# Designing a minibinder against a DUF2192 domain protein

A phenylalanine on the target lay where a methionine, a lysine and another phenylalanine of the starting binder converged, on a largely helical surface mixing nonpolar and polar side chains. The target was a DUF2192 domain-containing protein from the TACK group, possibly just one domain of it, and the binder was a 65-residue helical minibinder. All structures and binding effects described here were computed, and none was measured in an experiment.

Target sequence: MEANVLKLKDNVQVWLTSSLNDPVSKILAKNSHLTTTQLETFLIDILSDSLSGKSLTYDEKASLRLIKAKISRGAFNRTLKQAKDNVIKSIYTVLLLGYLGVFESIALDPYLEIANKLQDYVAAHKNLSHNDGNIEDHKKLIEMIREELETGLKNLSSP

Starting binder: DDFDSLLTPEGLKLIFQALIIAMKGKRDGNKEEAKEELEELFKDEDSEDAQEFKDILMRVFGLDQ

A model of the two together, with the target as the first chain:
Amino acid sequence: MEANVLKLKDNVQVWLTSSLNDPVSKILAKNSHLTTTQLETFLIDILSDSLSGKSLTYDEKASLRLIKAKISRGAFNRTLKQAKDNVIKSIYTVLLLGYLGVFESIALDPYLEIANKLQDYVAAHKNLSHNDGNIEDHKKLIEMIREELETGLKNLSSP
Amino acid sequence: DDFDSLLTPEGLKLIFQALIIAMKGKRDGNKEEAKEELEELFKDEDSEDAQEFKDILMRVFGLDQ
């Protein structure tokens, strides 16, 4: 009974660790509205349901936390609400800028360029997992894109 | 709230892709292409909240002209 839950917990925590240690993720998270705790809690919430194919209880989700491990269900839920509120506010910020016509000007072009590069980075990682013939060339491509992203993101975060 | 039901892996992917399409369409002046891409992105979405988000996005970015 508990073995399947423990194996799912290990898989989620491995994915969470790998994703949060990615240099691109770190720069994005550092410059976002999400605290490290909020980001971790949010990812556990959305990933646990997706990976398991069923809803986990909030007690089970709270047990997956890496930072301040073994927090209470109540602490988990409070942090999750804060994270969701911040994600929703970020969506409304972009909608507001769209409504006001800000994207008609070139002022945000560097951020649109970074968004395109982020899509390339995701696509390059997906292709690596499906390509076993030219792994070294694909790894070089991913590293080049990552370095460009790190440089661009650092420049945009230091006005 | 209106977008809380979209805070799932599938919904967040949809929101991310839709926002990029809308921002590029507004920036590049390719409103008809962006409208077509958004309609294609959402064509198989049965969720009322997803369709409402698409409609709001098109209206807010001026793509429904």

Each variant was made from, and compared with, the best design so far, called the baseline. Substitutions always refer to the binder.

## Variant 1: R27T

Binder R27, in helix 2, lay against target L112 and formed a salt bridge with D109. Predicted binding was reduced with threonine, and the starting design remained the baseline. The variant could not be placed reliably, but a short, neutral side chain probably could not replace arginine's long reach to the carboxylate.

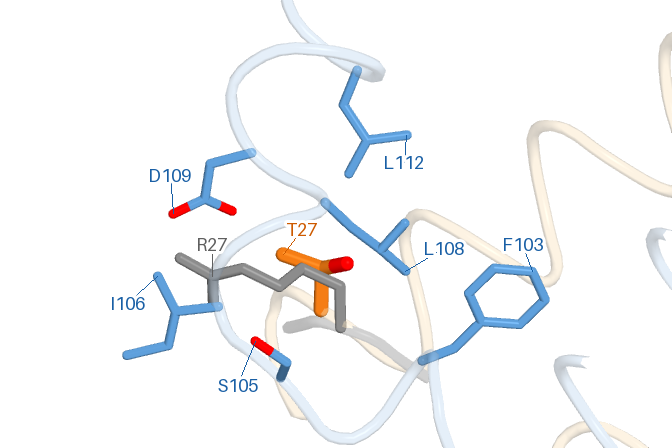
R27T near target D109 and L112, with the old side chain in gray, the new one in orange and target residues in blue. Dashes in these pictures mark polar contacts in a single prediction; the description keeps to bonds found in a majority of the models.

## Variant 2: F61I

In helix 4, binder F61 rested on target G98 and F103. The isoleucine variant underperformed in silico and gave no dependable bound structure. Glycine leaves room on a helix surface, and a flat ring may have covered that space better than a shorter, branched side chain.

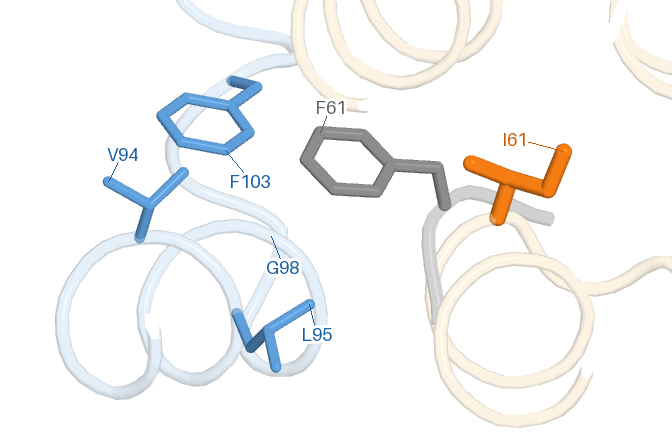
F61I beside target L95, G98 and F103.

## Variant 3: F3I + F16M + M23L + R27Y

Binder F3, in helix 1, touched target Y92. Along helix 2, F16 met target Q119, M23 met F103 and L112, and R27 paired with D109. The combination was computed to be unfavorable, and its binding mode was uncertain. Losing the salt bridge may have contributed, as with R27T, although the substitutions could not be judged separately.

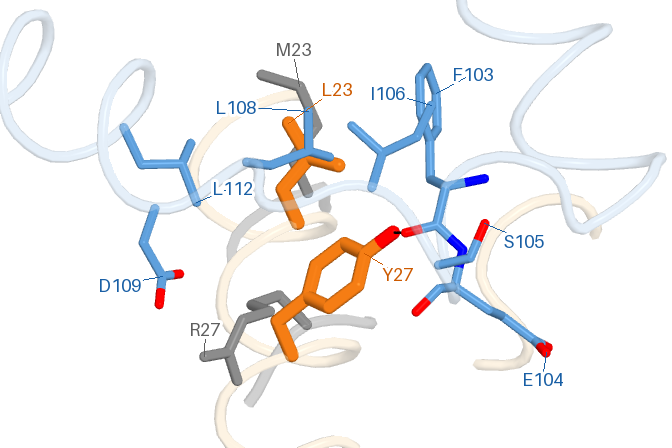
R27Y and M23L near target F103, D109 and L112.

## Variant 4: K13Y

Binder K13, in helix 2, had no consistent partner on the target. With tyrosine there, predicted binding was greatly improved, and this variant became the baseline. Y13 lay against target V122 and K126. Its ring probably extended the interface by covering the valine and the hydrocarbon part of the lysine, and the change also removed a positive charge near K126.

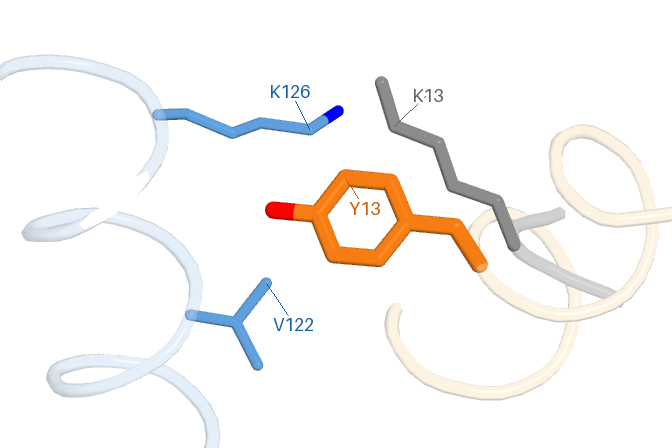
K13Y with target V122 and K126.

## Variant 5: L7D

From the loop after helix 1, binder L7 nestled against target F42, K84 and I88. Aspartate sharply reduced predicted binding, leaving no trustworthy arrangement to inspect. Burying a carboxylate beside phenylalanine and isoleucine likely cost more than any attraction to K84 could repay.

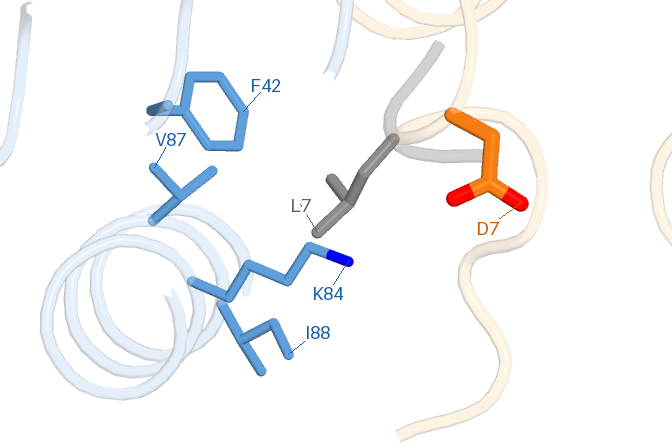
L7D among target F42, K84, V87 and I88.

## Variant 6: Q17E + I20F + K24R + R27A

On binder helix 2, Q17 grazed target Q119, I20 covered A115 and Q119, and K24 hydrogen-bonded to N116. Binder R27 paired with target D109, bonded to the S105 backbone and touched F103, I106 and L112. The variant underperformed badly in silico and could not be positioned with confidence. Disruption of this row of polar contacts was a plausible cause.

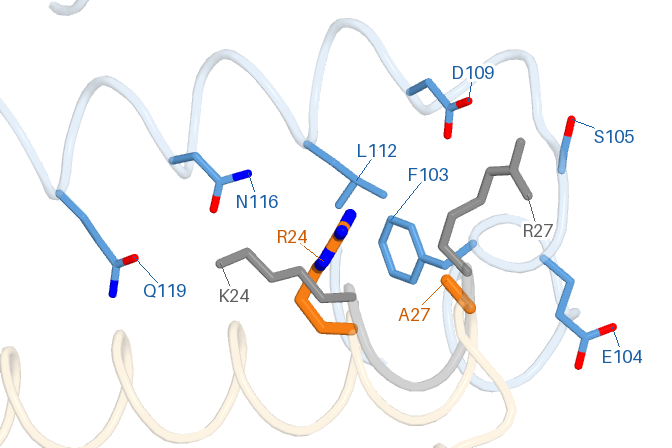
R27A and K24R near target S105, D109, L112 and N116.

## Variant 7: M23F

Binder M23, in helix 2, sat against target F103 and L112. Phenylalanine was computed to be strongly unfavorable. No reliable complex was available to explain this, but since both side chains are nonpolar, the shape of this particular ring may have been the problem.

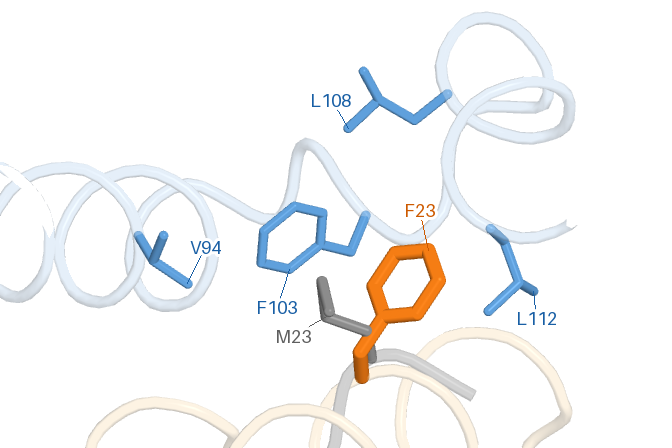
M23F with target F103, L108 and L112.

## Variant 8: F16M

The ring of binder F16, in helix 2, leaned on target L118 and Q119. Predicted binding was much reduced with methionine. M16 found no lasting contact, and binder Y13 lost touch with target K126. The rigid ring may therefore have both filled its own site and steadied the neighboring turn of helix.

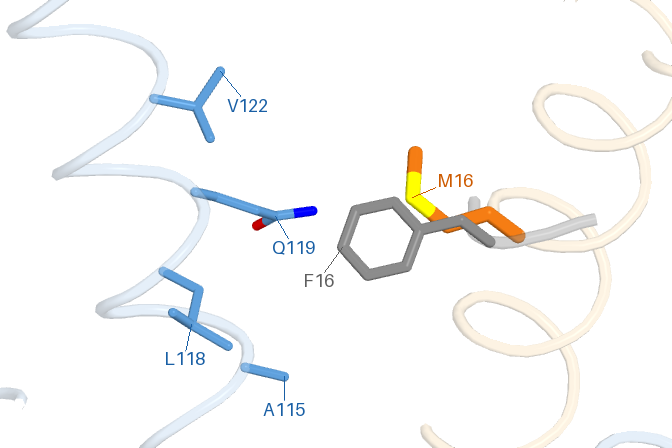
F16M facing target L118, Q119 and V122.

## Variant 9: I15W

Binder I15, also in helix 2, met target I91. The tryptophan variant underperformed by a wide margin in silico, with its placement unresolved. The bulky indole was probably too large for a space where aliphatic side chains already met.

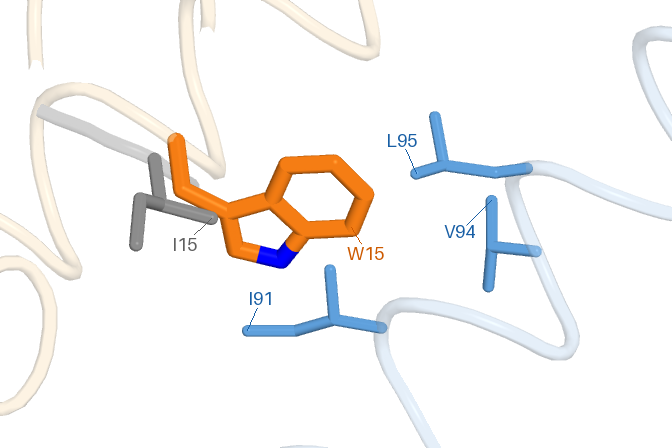
I15W near target I91, V94 and L95.

## Variant 10: K24M

Binder K24 reached from helix 2 to lie against target N116 and hydrogen-bond with it. Methionine greatly reduced predicted binding. M24 settled on target L112 instead, while binder Y13 lost V122 and K126, and binder R27 lost its bond to the S105 backbone. A new backbone hydrogen bond from binder D1 to target Y92 did not compensate. The lysine's polar tip may have helped align the whole helix.

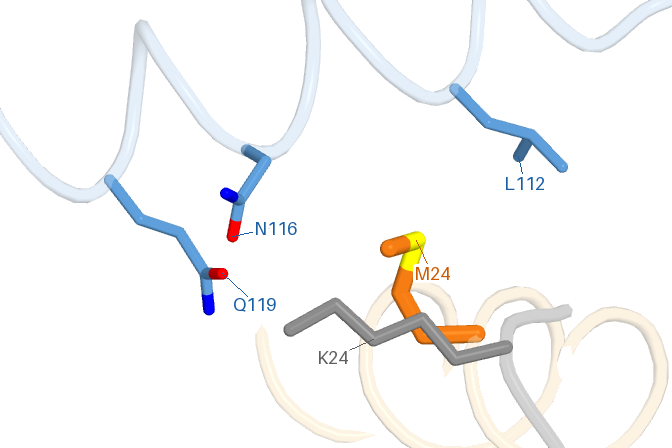
K24M with target L112, N116 and Q119.

## Variant 11: Q17A

Binder Q17, in helix 2, made only glancing contact with target Q119. Alanine was computed to be highly unfavorable, and no convincing complex emerged. So light a contact did not explain so large an effect, although an interaction between the amides may have mattered.

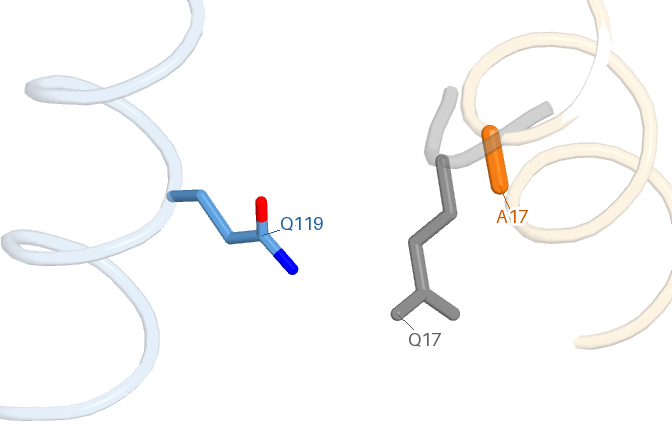
Q17A opposite target Q119.

## Variant 12: F3L + D4E + L19A + R27A

In helix 1, binder F3 touched target Y92 and L95, and D4 formed a salt bridge with K84. In helix 2, binder L19 met target V94, and R27 engaged D109 and the adjoining loop. Predicted binding was steeply reduced, and the binder shifted on the target.

Binder L3 now met target I88 and Y92, E4 paired with K81, A19 only brushed L95, and A27 touched S105. Binder Y13 traded target V122 and K126 for Q119, as binder P9 and E10 took over its old partners. Trimming large side chains from helix 2 may have let it slide into a poorer fit.

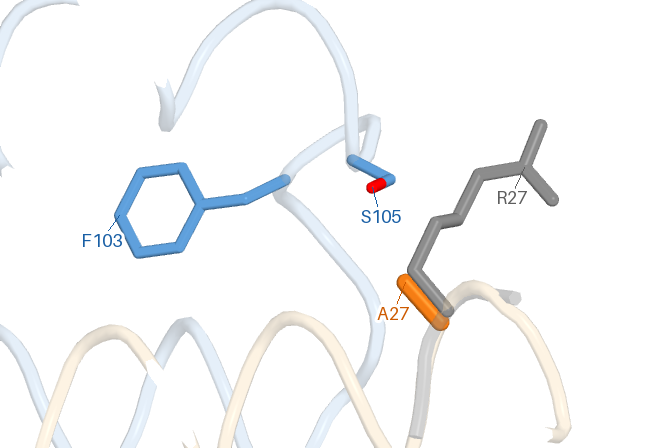
R27A near target F103 and S105, with the old binder superimposed on the new pose.

## Variant 13: F16L

This substitution again replaced binder F16, the partner of target L118 and Q119. Leucine underperformed severely in silico and yielded no credible binding mode. Together with F16M, this suggested that hydrophobicity alone was insufficient here, and that the ring's size or flatness mattered.

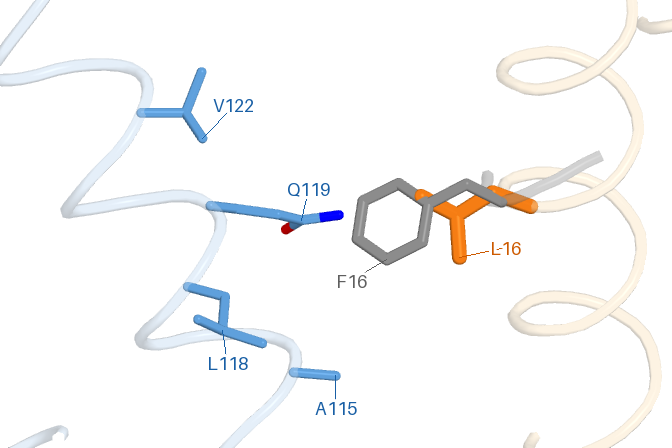
F16L beside target A115, L118 and Q119.

## Variant 14: D1K + F3I + Q17S + F61M

At the binder's N terminus, D1 touched target I88 and lay near the like-charged D85. Binder F3 met target Y92 and L95, Q17 skimmed Q119, and F61 covered L95, G98 and F103. The set was computed to be very unfavorable.

K1 and S17 had no stable partners, I3 met target I91 and Y92, and M61 kept G98 and F103 but not L95. Binder Y13 also lost target V122 and K126, and F16 lost Q119. Any relief of charge repulsion was apparently outweighed, perhaps at positions 17 and 61, where single substitutions had already fared poorly.

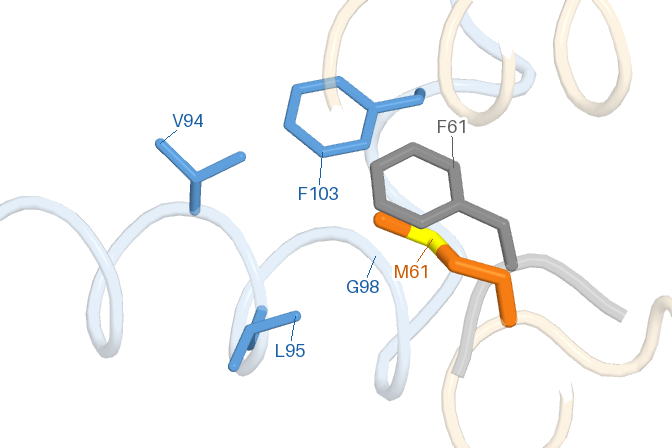
F61M against target L95, G98 and F103.

## Variant 15: P9F + Y13K + L57V + V60S

In helix 2, binder P9 rested on target I46 and L47, and Y13 on V122 and K126. In helix 4, binder L57 grazed target L95, while V60 touched L95 and Y99 and shared a backbone hydrogen bond with the latter. Predicted binding was greatly reduced, and the new contacts could not be assigned. Undoing K13Y probably contributed, though it was not isolated here.

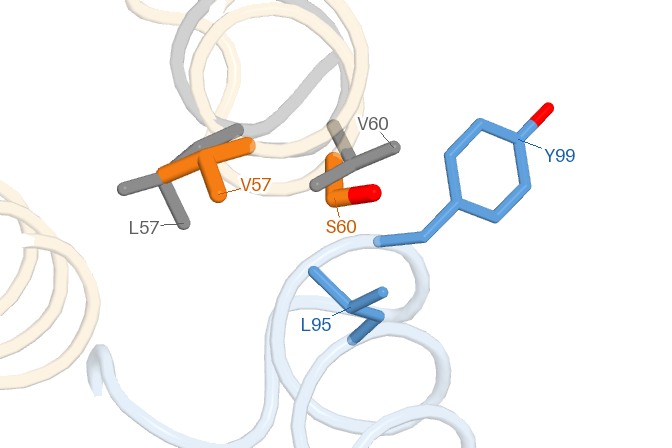
V60S and L57V near target L95 and Y99.

## Variant 16: P9F

Here binder P9, against target I46 and L47, was changed alone. The variant markedly underperformed in silico. F9 contacted the target's W15 instead, and binder E10 gained a hydrogen bond to target S50. At the far end of helix 2, binder K26 lost target F103 and R27 lost S105. The ring may have been too big for the proline's niche, disturbing the seating of the helix.

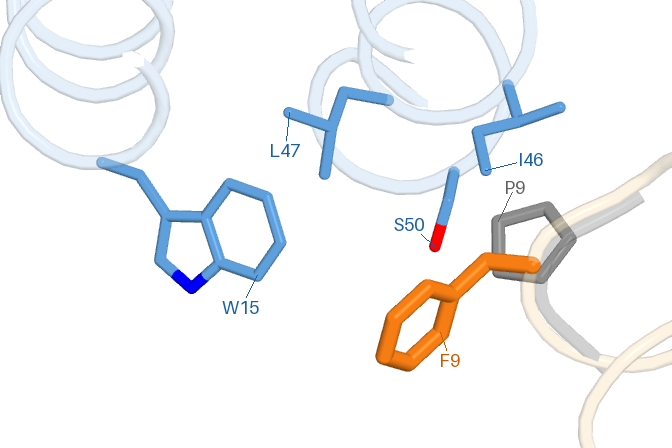
P9F among target W15, I46, L47 and S50.

## Variant 17: I20L

Binder I20, midway along helix 2, lay against target A115 and Q119. Leucine improved predicted binding and joined K13Y in the baseline. L20 had the same partners, so the contacts did not explain the gain. Leucine generally suits a helix better than the beta-branched isoleucine, and it may also have fitted more closely.

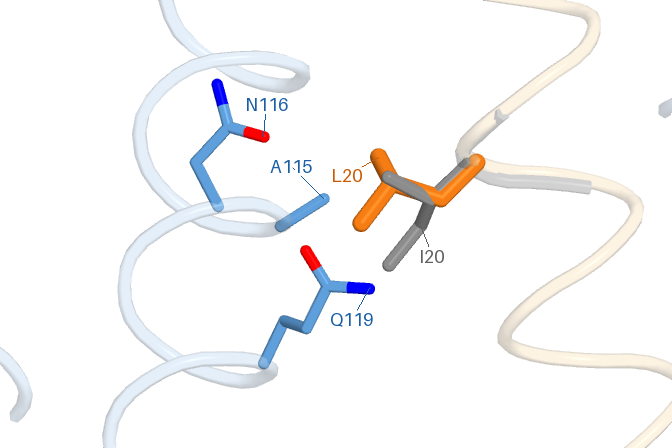
I20L with target A115, N116 and Q119.

## Variant 18: F3L + M23W + L57V + V60S

In this baseline, binder F3 touched target Y92, M23 met F103 and L112, L57 brushed L95, and V60 met L95 and Y99. The variant outperformed the baseline in silico, and all its substitutions were carried forward.

Binder L3 reached target I88 and I91 as well as Y92, and W23 spread across F103, L108, Y111 and L112. V57 still only grazed target L95, while S60 touched L95 and made a backbone hydrogen bond with Y99. Binder I56 gained contact with target L95, though R27 lost F103 and S105.

Broader nonpolar packing was a likely benefit, but no single substitution could be credited. Given M23F, aromatic character alone seemed insufficient at position 23, so the indole's shape or the accompanying changes may have mattered. F3L, L57V and V60S had each appeared in a losing combination, a reminder that a group's result need not apply to every member.

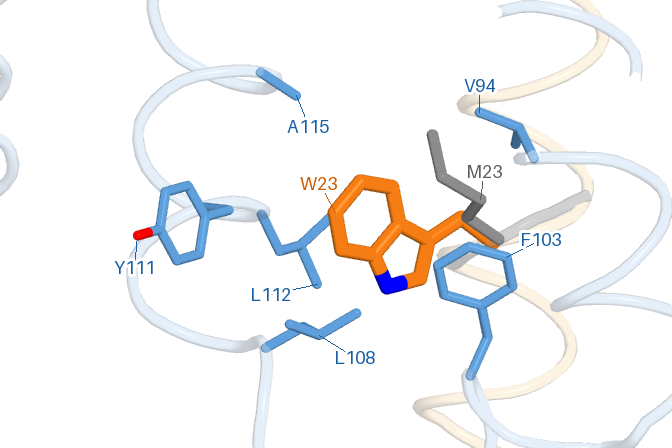
M23W among target F103, L108, Y111 and L112.

## Variant 19: D1K + L7S + S60N + F61W

Binder D1 lightly touched target I88 and Y92, and loop residue L7 sat against F42, K84 and I88. In helix 4, binder S60 met target L95 and the Y99 backbone, and F61 covered L95, G98 and F103. The combination was computed to be strongly unfavorable, with no reliable bound geometry, and the baseline stood. A polar residue at position 7 may have been costly, as L7D suggested, and tryptophan may have crowded position 61.

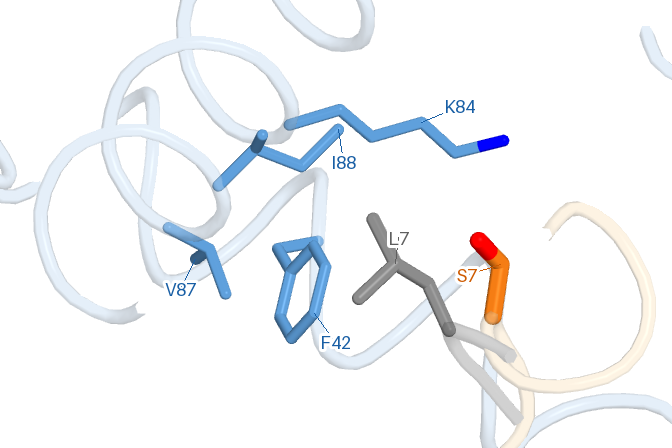
L7S near target F42, K84 and I88, with the variant superimposed on the earlier design's pose.

## The resulting design

Variant 18 was the best overall, carrying F3L + K13Y + I20L + M23W + L57V + V60S. Its predicted binding was greatly improved over the start, and its interface was modelled with confidence.

Final binder: DDLDSLLTPEGLYLIFQALLIAWKGKRDGNKEEAKEELEELFKDEDSEDAQEFKDIVMRSFGLDQ

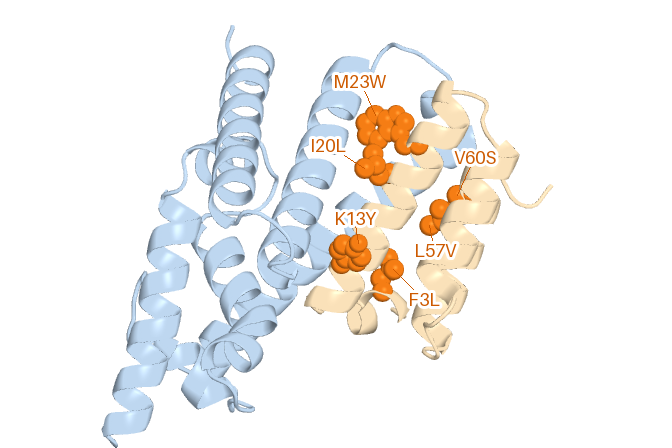
The final complex, with the target in pale blue, the binder in pale orange and side chains that differ from the start as orange spheres.

## What this target wants from a binder

The predictions favored a long, closely fitted nonpolar face on binder helix 2 and the loop before it. Binder L7 and L12 covered target F42, compact P9 met I46 and L47, and aliphatic I15 and L19 met I91 and V94. Tyrosine was preferred at binder position 13, against target V122, along with phenylalanine at 16 and leucine at 20, both against Q119. The best combination also placed binder W23 among target F103, L108, Y111 and L112, with binder L3 on target Y92 and binder F61 over target G98 and F103.

Around this core, the predictions favored keeping polar side chains long enough to reach their partners: binder Q17 to target Q119, K24 to N116, and R27 to D109. Salt bridges from binder D4 and K26 to target K84 and E104 were also present, though never tested alone.

The predictions argued against a charge at binder position 7, large rings at 9 or 15, phenylalanine alone at 23, nonaromatic replacements at 16 or 61, and removing the amide at 17 or the positive charges at 24 and 27.